A binder for this site on the Gp12 protein had to cope with two kinds of chemistry at once. The target's helices presented aromatic and aliphatic side chains mixed in with charged ones, and beside them lay a loop with acidic residues and exposed backbone. Covering the greasy parts of such a surface pays only if the neighboring polar groups keep their water or find new partners.

The target sequence: MKITVKGKQYDSGKMLFDKYDVYTKARNKLAEKELFNSDDINLMIDTLVFIFDNKFTAKDIKSEMDISDIIFNFSSVDIEIAGKSNDKAFKASAGFMKGKKFKR

The starting nanobody: EVQLVESGGGLVQPGGSLRLSCAASGFTFILHLMSWVRQAPGKGLEWIGRIYNNGNTDYNPSLKSLVTISRDNSKNTLYLQMNSLRAEDTATYYCATYRVLGRPPPKVYWGQGTTVTVSS

Backbone model:
């Protein structure tokens, strides 16, 4: 996947096991949270730094990337890992809509 | 309780424009991916596009030139702007959502839909 930090674009390269392992451990800690505190945001930042081979720092992200963009960039890794599973869940829920069962 | 309520549908002439709204409540809006889907009479569901929490969008390539999805996070509201409407755009339009970074598989919530009729 690609990210822009301080006007420069970076590529994470292949999602090999070490990047997969770090990402999925971080993601699992966040899965049940309703809100993200500063520790959660720092976890996302540190994971992004690792996934992009330390080509930028946590300070680089913190200095200019707003919180919504940090969350977006971190969650975009899911597209490479779980994108097909999320598409299946969406299509399955759409199947229920084809039945057009409205509560009365 | 998650609720999605579409509005703004109605009768419009070919070539016209229409903006649909989806009012959301019962969840943290900025943690949700929002989508628009439509169903023409007698046809299956057709995905229109999605908008991420930061405003980035992905569109169905066949509809990209005709639609614009936007969101106002301060009002918990999703929008669909449609231009140059044609009779084939006659459909019921639904918003749908799921939480980013939630436990897979994501639970998807749907609105009840709003009907757009394009007819001369």
């Amino acid at each position: 996947m690609k990210i822009t930090v301080k006007g420069k674009q970076y590529d994470s390269g292949k999602m090999l096991f070490d990047k997969y392992d770090v990402y999925t451990k971080a993601r699992n800690k966040l899965a049940e949270k309703e809100l993200f505190n500063s520790d959660d945001i720092n976890l996302m930042i540190d994971t992004l730094v690792f996934i992009f081979d330390n080509k930028f720092t946590a300070k680089d992200i913190k200095s200019e990337m707003d919180i919504s963009d940090i969350i977006f960039n971190f969650s975009s890794v899911d597209i490479e890992i779980a994108g097909k599973s999320n598409d299946k869940a969406f299509k399955a829920s759409a199947g229920f809509m084809k039945g057009k069962k409205f509560k009365r | 309780e998650v609720q999605l309520v579409e509005s703004g549908g109605g009768l419009v002439q070919p070539g016209g424009s229409l903006r649909l709204s989806c009012a959301a409540s019962g969840f943290t809006f900025i943690l949700h991916l929002m989508s628009w889907v439509r169903q023409a009479p007698g046809k299956g569901l057709e995905w229109i596009g999605r908008i991420y929490n930061n405003g980035n969008t992905d569109y169905n390539p066949s509809l990209k030139s005709l639609v614009t999805i936007s969101r106002d996070n301060s009002k918990n509201t999703l929008y669909l702007q449609m231009n140059s409407l044609r009779a084939e755009d006659t459909a019921t339009y639904y918003c749908a959502t799921y939480r980013v970074l939630g436990r897979p598989p994501p639970k998807v919530y749907w609105g009840q839909g709003t009907t757009v009729t394009v007819s001369s």

All structures and binding outcomes here were predicted by computer, not measured. Residues are numbered sequentially along each chain, not by an antibody scheme, and belong to the binder unless marked as the target's. Each variant was built on the current lead, meaning the best design up to that point, and compared with it.

N54E appeared to impair predicted binding severely. In the starting design, N54 in CDR2 lay against target S68 and F72 and hydrogen-bonded to target D69. With glutamate, the binder could not be placed reliably. A plausible reason is that a short amide able to donate a hydrogen bond had become a longer acid beside another acid.

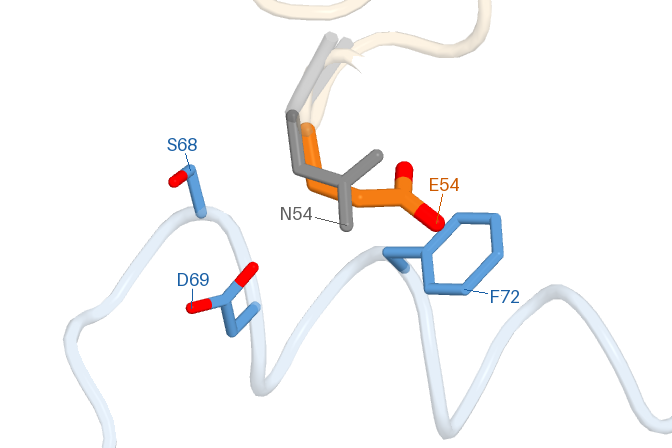
N54E overlaid on the earlier pose near target S68, D69 and F72, with the old side chain gray, the new one orange and target residues blue. Throughout, dashed lines are the polar contacts of just the one model drawn; some don't hold up in repeat predictions, and the text doesn't count them.

With Y52F/N54E/P104G, the modelled association deteriorated sharply. Y52 in CDR2 had rested on target F72 and I79, and P104 in CDR3 on target R27, but no dependable pose remained. N54E had done similar damage alone, so this said little about the other edits.

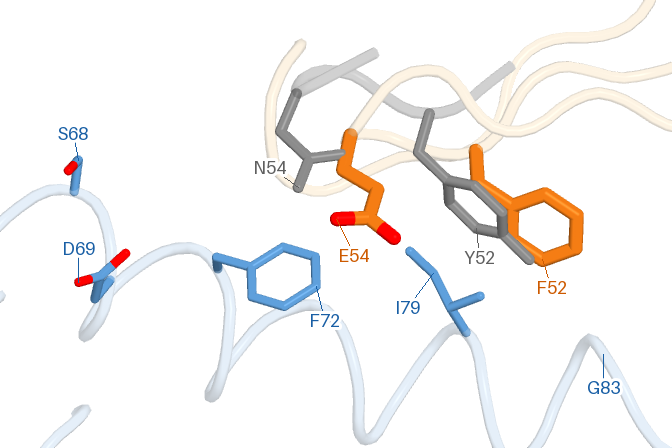
N54E and Y52F near target S68, D69, F72 and I79.

With L31Y/R99L installed, the design was predicted to be an inferior binder. L31 in CDR1 had touched target E34 and F36, while R99 in CDR3 had hydrogen-bonded to the backbone of target A31 and K33. A leucine side chain cannot make those bonds, and tyrosine needs more room, but the pose was too uncertain to separate these explanations.

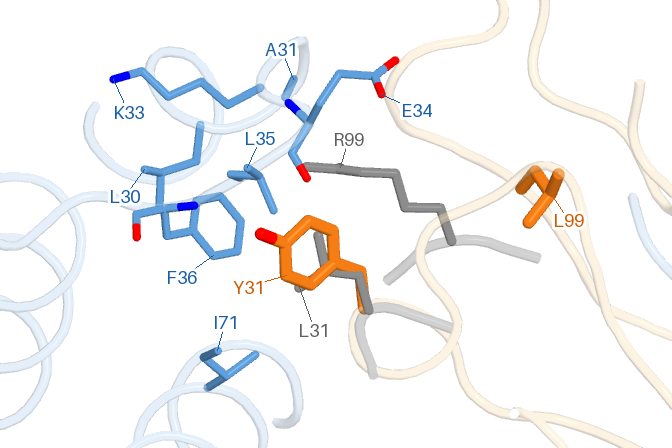
L31Y/R99L overlaid on the earlier pose beside target A31, K33, E34 and F36.

In the Y52F/V100L variant, the computed hold on the target was stronger, and it became the current lead. F52 still lay on target F72 and I79, and L100 in CDR3 still met target S75. Shedding a hydroxyl may have suited the nonpolar patch, or the longer leucine may have fitted more closely; the unchanged partners did not reveal which.

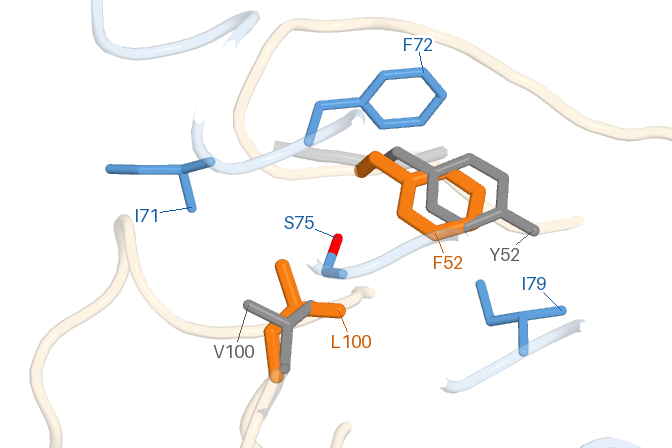
Y52F/V100L with target I71, F72, S75 and I79.

The model said L31I/Y98R strengthened the interface, so both edits were carried forward. Position 31 traded a contact with target F36 for one with target E34, while R98 in CDR3 only grazed target N86, as the tyrosine had. Elsewhere, R99 gained a salt bridge to target E34 and R103 reached target N28, though S35 and A96 left target F90 and G102 lost a backbone hydrogen bond to target R27. The benefit may therefore have been indirect, coming from a resettling of the loops.

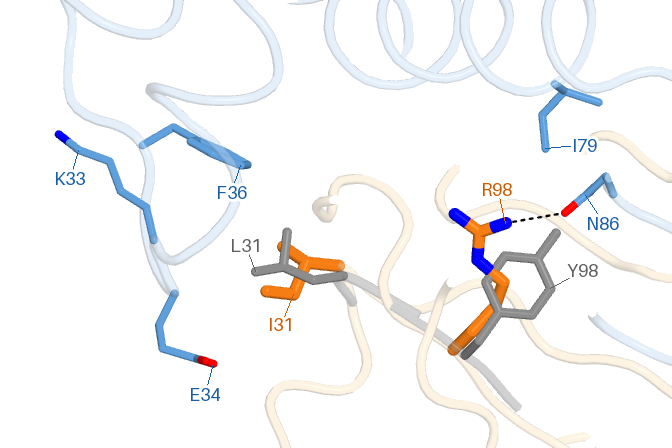
L31I/Y98R near target E34, F36 and N86.

R99I was modelled next, and it appeared to impair binding badly. The arginine had been donating hydrogen bonds to the backbone of target A31 and K33 while pairing with target E34. Isoleucine's side chain can do neither, which probably explains why no convincing pose emerged.

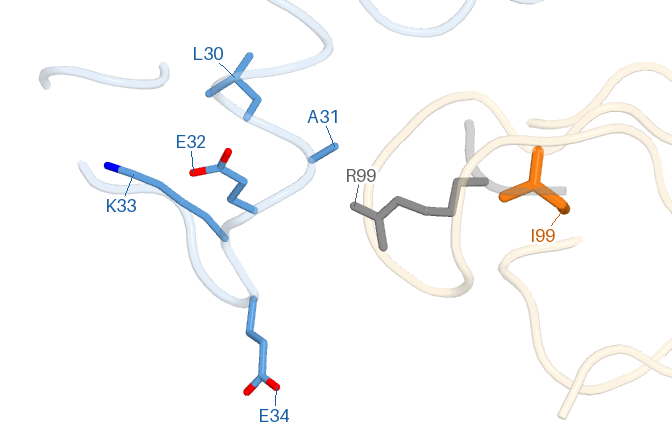
R99I beside target residues L30 through E34.

R99Y appeared to cost a great deal of predicted binding, too. The binder's placement was again uncertain. Tyrosine offers bulk and a hydroxyl, but these seemingly could not replace a flexible, positively charged group able to donate hydrogen bonds in several directions.

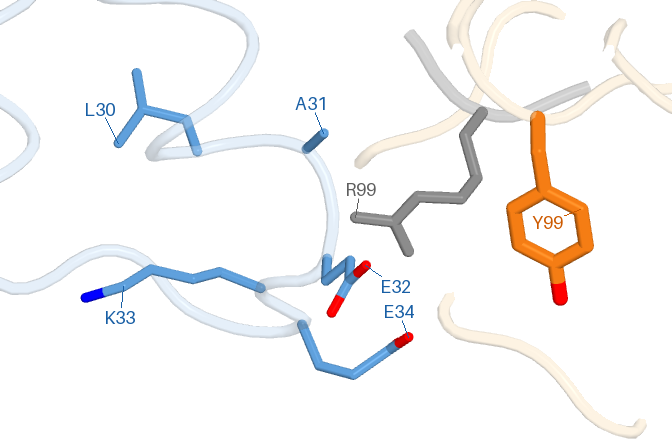
R99Y overlaid on the earlier pose near target A31, K33 and E34.

With R99Q, the computed association deteriorated greatly. Glutamine kept the hydrogen bond to the backbone of target K33 but lost the one to target A31, along with the salt bridge to target E34. The binder shifted, and R103 moved from target N28 to target A31 and E32. Polarity alone seemed insufficient, suggesting that arginine's reach and charge mattered.

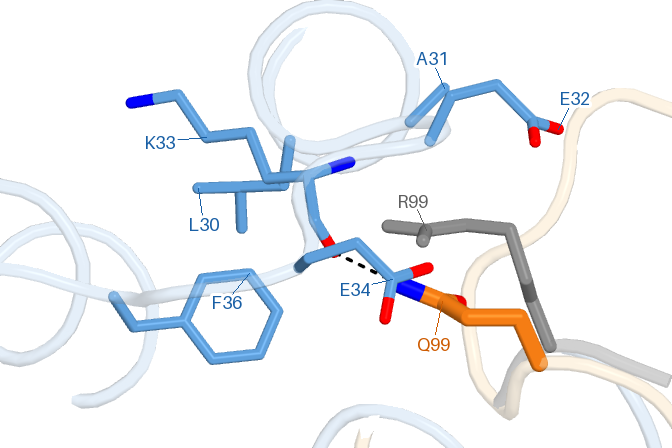
R99Q with target A31, E32, K33 and E34.

Carrying N54S/R98S/V108I, the design was expected to be a far inferior binder. No reliable pose was found. R98 had been marginal to the interface, and V108 in CDR3 had touched target S93. Serine may have been too short to reproduce N54's contacts with target S68, D69 and F72, although that edit was not tested alone.

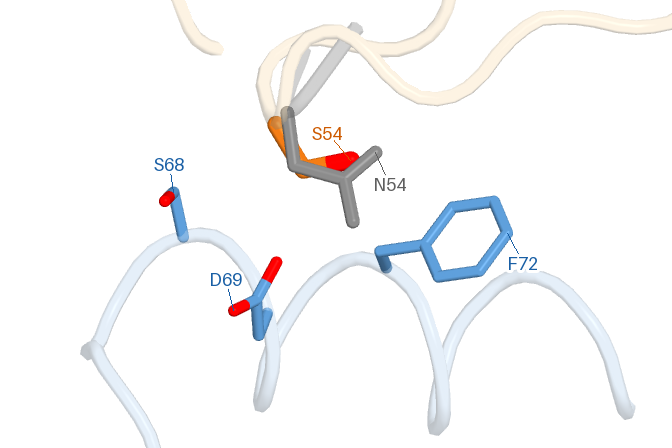
N54S near target S68, D69 and F72.

In the L33V/F52P variant, the predicted hold was much weaker. Position 33 in CDR1 made no consistent contact before or after. P52 kept target F72 but lost target I79, and as the binder shifted, N56 came off target F72. New contacts from Y94 to target F102 and A96 to target F90 did not compensate. Proline covers less surface than phenylalanine and constrains the backbone, making it the likelier culprit.

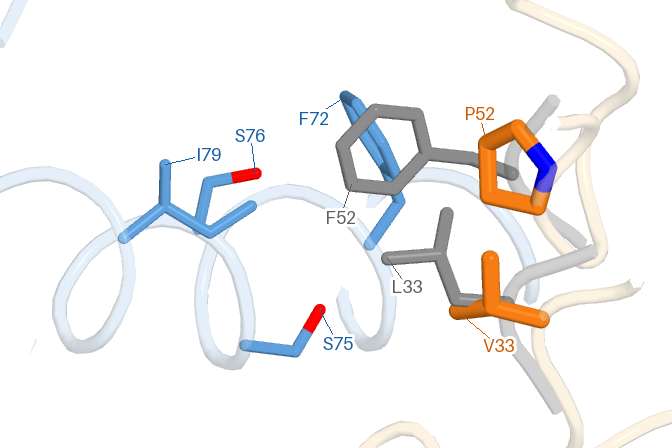
F52P and L33V with target F72, S75, S76 and I79.

According to the model, L101I strengthened the interface, and it joined the current lead. This CDR3 leucine had sat among target L30, F36, F74 and S75. Isoleucine kept those partners and also reached target R27 and M44, while R99 added a hydrogen bond to the backbone of target L30. Since leucine and isoleucine are isomers, the gain probably came from shape, with the relocated branch better fitting this largely hydrophobic pocket.

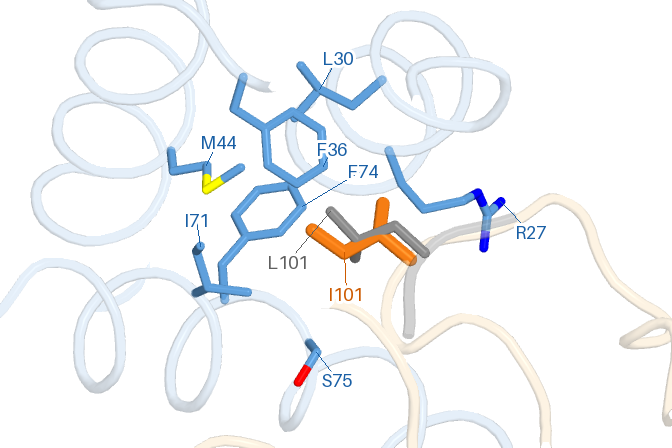
L101I among target R27, L30, F36, M44 and F74.

The variant modelled here was I30L/G102S/V108H, which appeared to enhance binding and became the current lead. Binder position 30 in CDR1 still had no steady contact, and position 102 in CDR3 still only brushed target R27, A31 and D78. Where V108 had touched just target S93, histidine also covered target A89 and F90, and P106 gained a contact with target N86. A flat ring spreading over the helix was an attractive explanation, but V108H was not isolated.

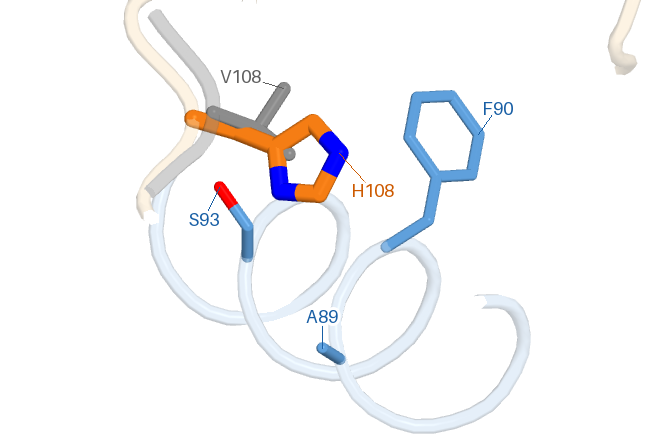
V108H beside target A89, F90 and S93.

T28Y appeared to have little effect on predicted binding and was not kept. T28 in CDR1 had hydrogen-bonded to both the backbone and side chain of target E34, whereas tyrosine leaned on target L35. I31's contact and R99's salt bridge with target E34 also disappeared, as did R99's bond to target A31. The contacts did not readily explain why these losses cost so little.

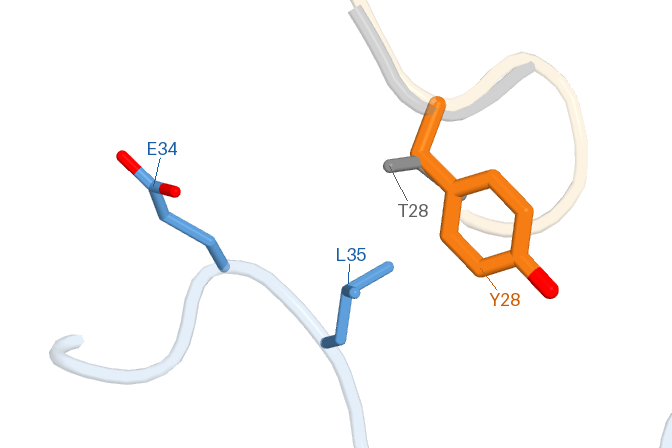
T28Y near target E34 and L35.

With I101L/H108I, the modelled association seemed to deteriorate. Leucine touched target S75 but gave up target R27 and M44, and I108 lost target A89. R98 gained a hydrogen bond to target N86, while T28 lost its bond to the backbone of target E34. This agreed with the earlier preference for I101, though either edit could have contributed.

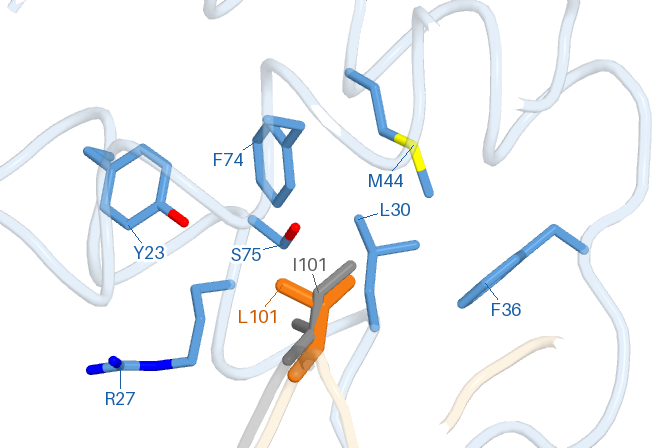
I101L among target R27, L30, F36, M44, F74 and S75.

With F27Y/F52Y/N54R installed, the prediction was for a poorer binder. Position 27 in CDR1 still only skimmed target E34. Y52 lost target I79, and R54 formed a salt bridge with target D69 and kept target F72, but left target S68. S35 regained target F90. Even an appealing new charge pair did not make this combination favorable.

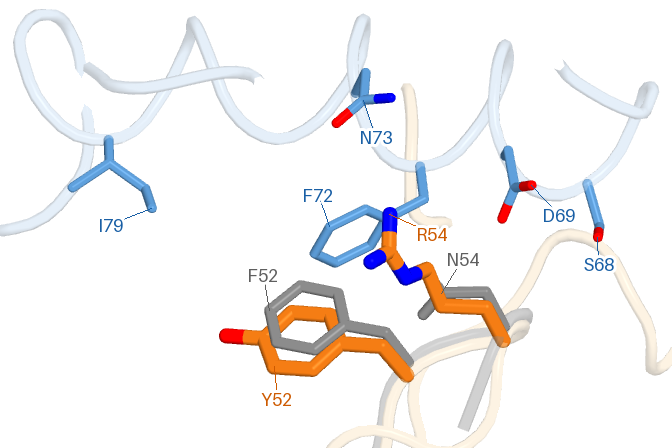
N54R and F52Y near target S68, D69, F72 and I79.

In the S102P/P104E/H108I variant, the computed grip was far weaker. P102 settled against target D78 and I108 kept histidine's partners, but E104 scarcely reached target R27 despite their opposite charges. R103 swung from target N28 to target A31 and E34, and P106 lost target N86. Moving a proline within CDR3 may have changed the loop's preferred shape.

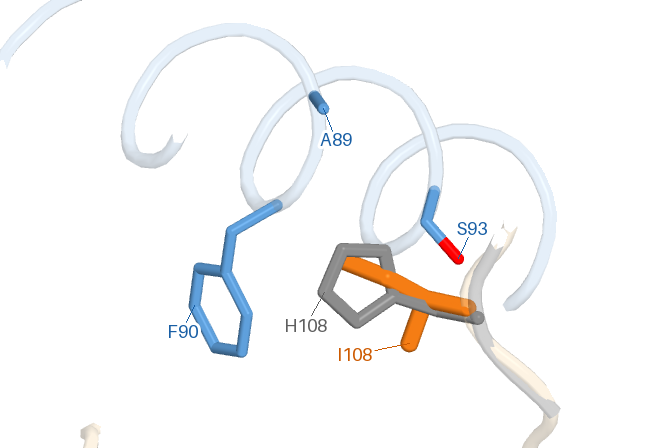
H108I beside target A89, F90 and S93.

The model indicated that F52W/R98L/R103T weakened the interface. Tryptophan kept target F72 and I79 and added target S76, T103 still touched target N28, and L98 had no lasting contact. The losses clustered at target E34, which parted with I31, the R99 salt bridge and its backbone hydrogen bond to T28. Removing positive charge from CDR3 might have loosened its engagement with this acidic loop.

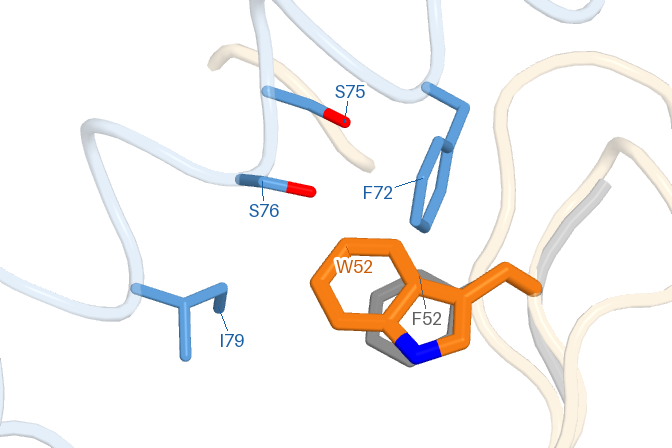
F52W with target F72, S75, S76 and I79.

When N53T/R99N/P104Y was modelled, it appeared to impair binding heavily. N53 in CDR2 had hydrogen-bonded to the backbone of target S68, R99 had held the target loop, and P104 had rested on target R27. No trustworthy pose remained. Given the single edits at position 99, losing arginine could have been enough.

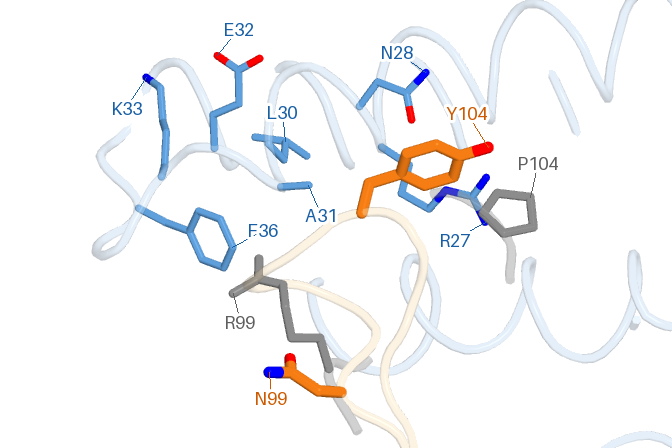
R99N and P104Y near target R27, L30, A31 and K33.

The best design overall carried I30L/L31I/Y52F/Y98R/V100L/L101I/G102S/V108H. It had a confidently modelled interface and was predicted to bind far better than the starting nanobody.

Its sequence: EVQLVESGGGLVQPGGSLRLSCAASGFTFLIHLMSWVRQAPGKGLEWIGRIFNNGNTDYNPSLKSLVTISRDNSKNTLYLQMNSLRAEDTATYYCATRRLISRPPPKHYWGQGTTVTVSS

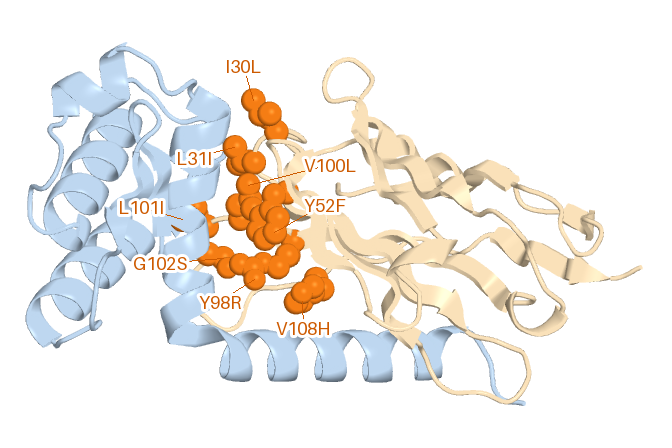
The whole final complex, with the target pale blue, the binder pale orange and side chains that differ from the start as orange spheres.

For this target, the predictions most clearly favored arginine at position 99, bonding to the backbone of target L30, A31 and K33 beside target E34, and isoleucine at 101, fitting the pocket around target F36, M44 and F74. They also favored a short, neutral amide at 54 next to target D69. With less certainty, because the edits came in groups, they favored phenylalanine at 52 over target F72 and I79, leucine at 100 on target S75, and histidine at 108 over target A89, F90 and S93. Framework V37, L45, W47 and W110 covered the target helix from F90 to M97, but were never varied.

The predictions argued against replacing R99 or putting an acid at 54 and, more tentatively, against proline at 52 or removing P104. Overall they rewarded modest adjustments of side-chain shape that left the polar anchors at 54 and 99 in place.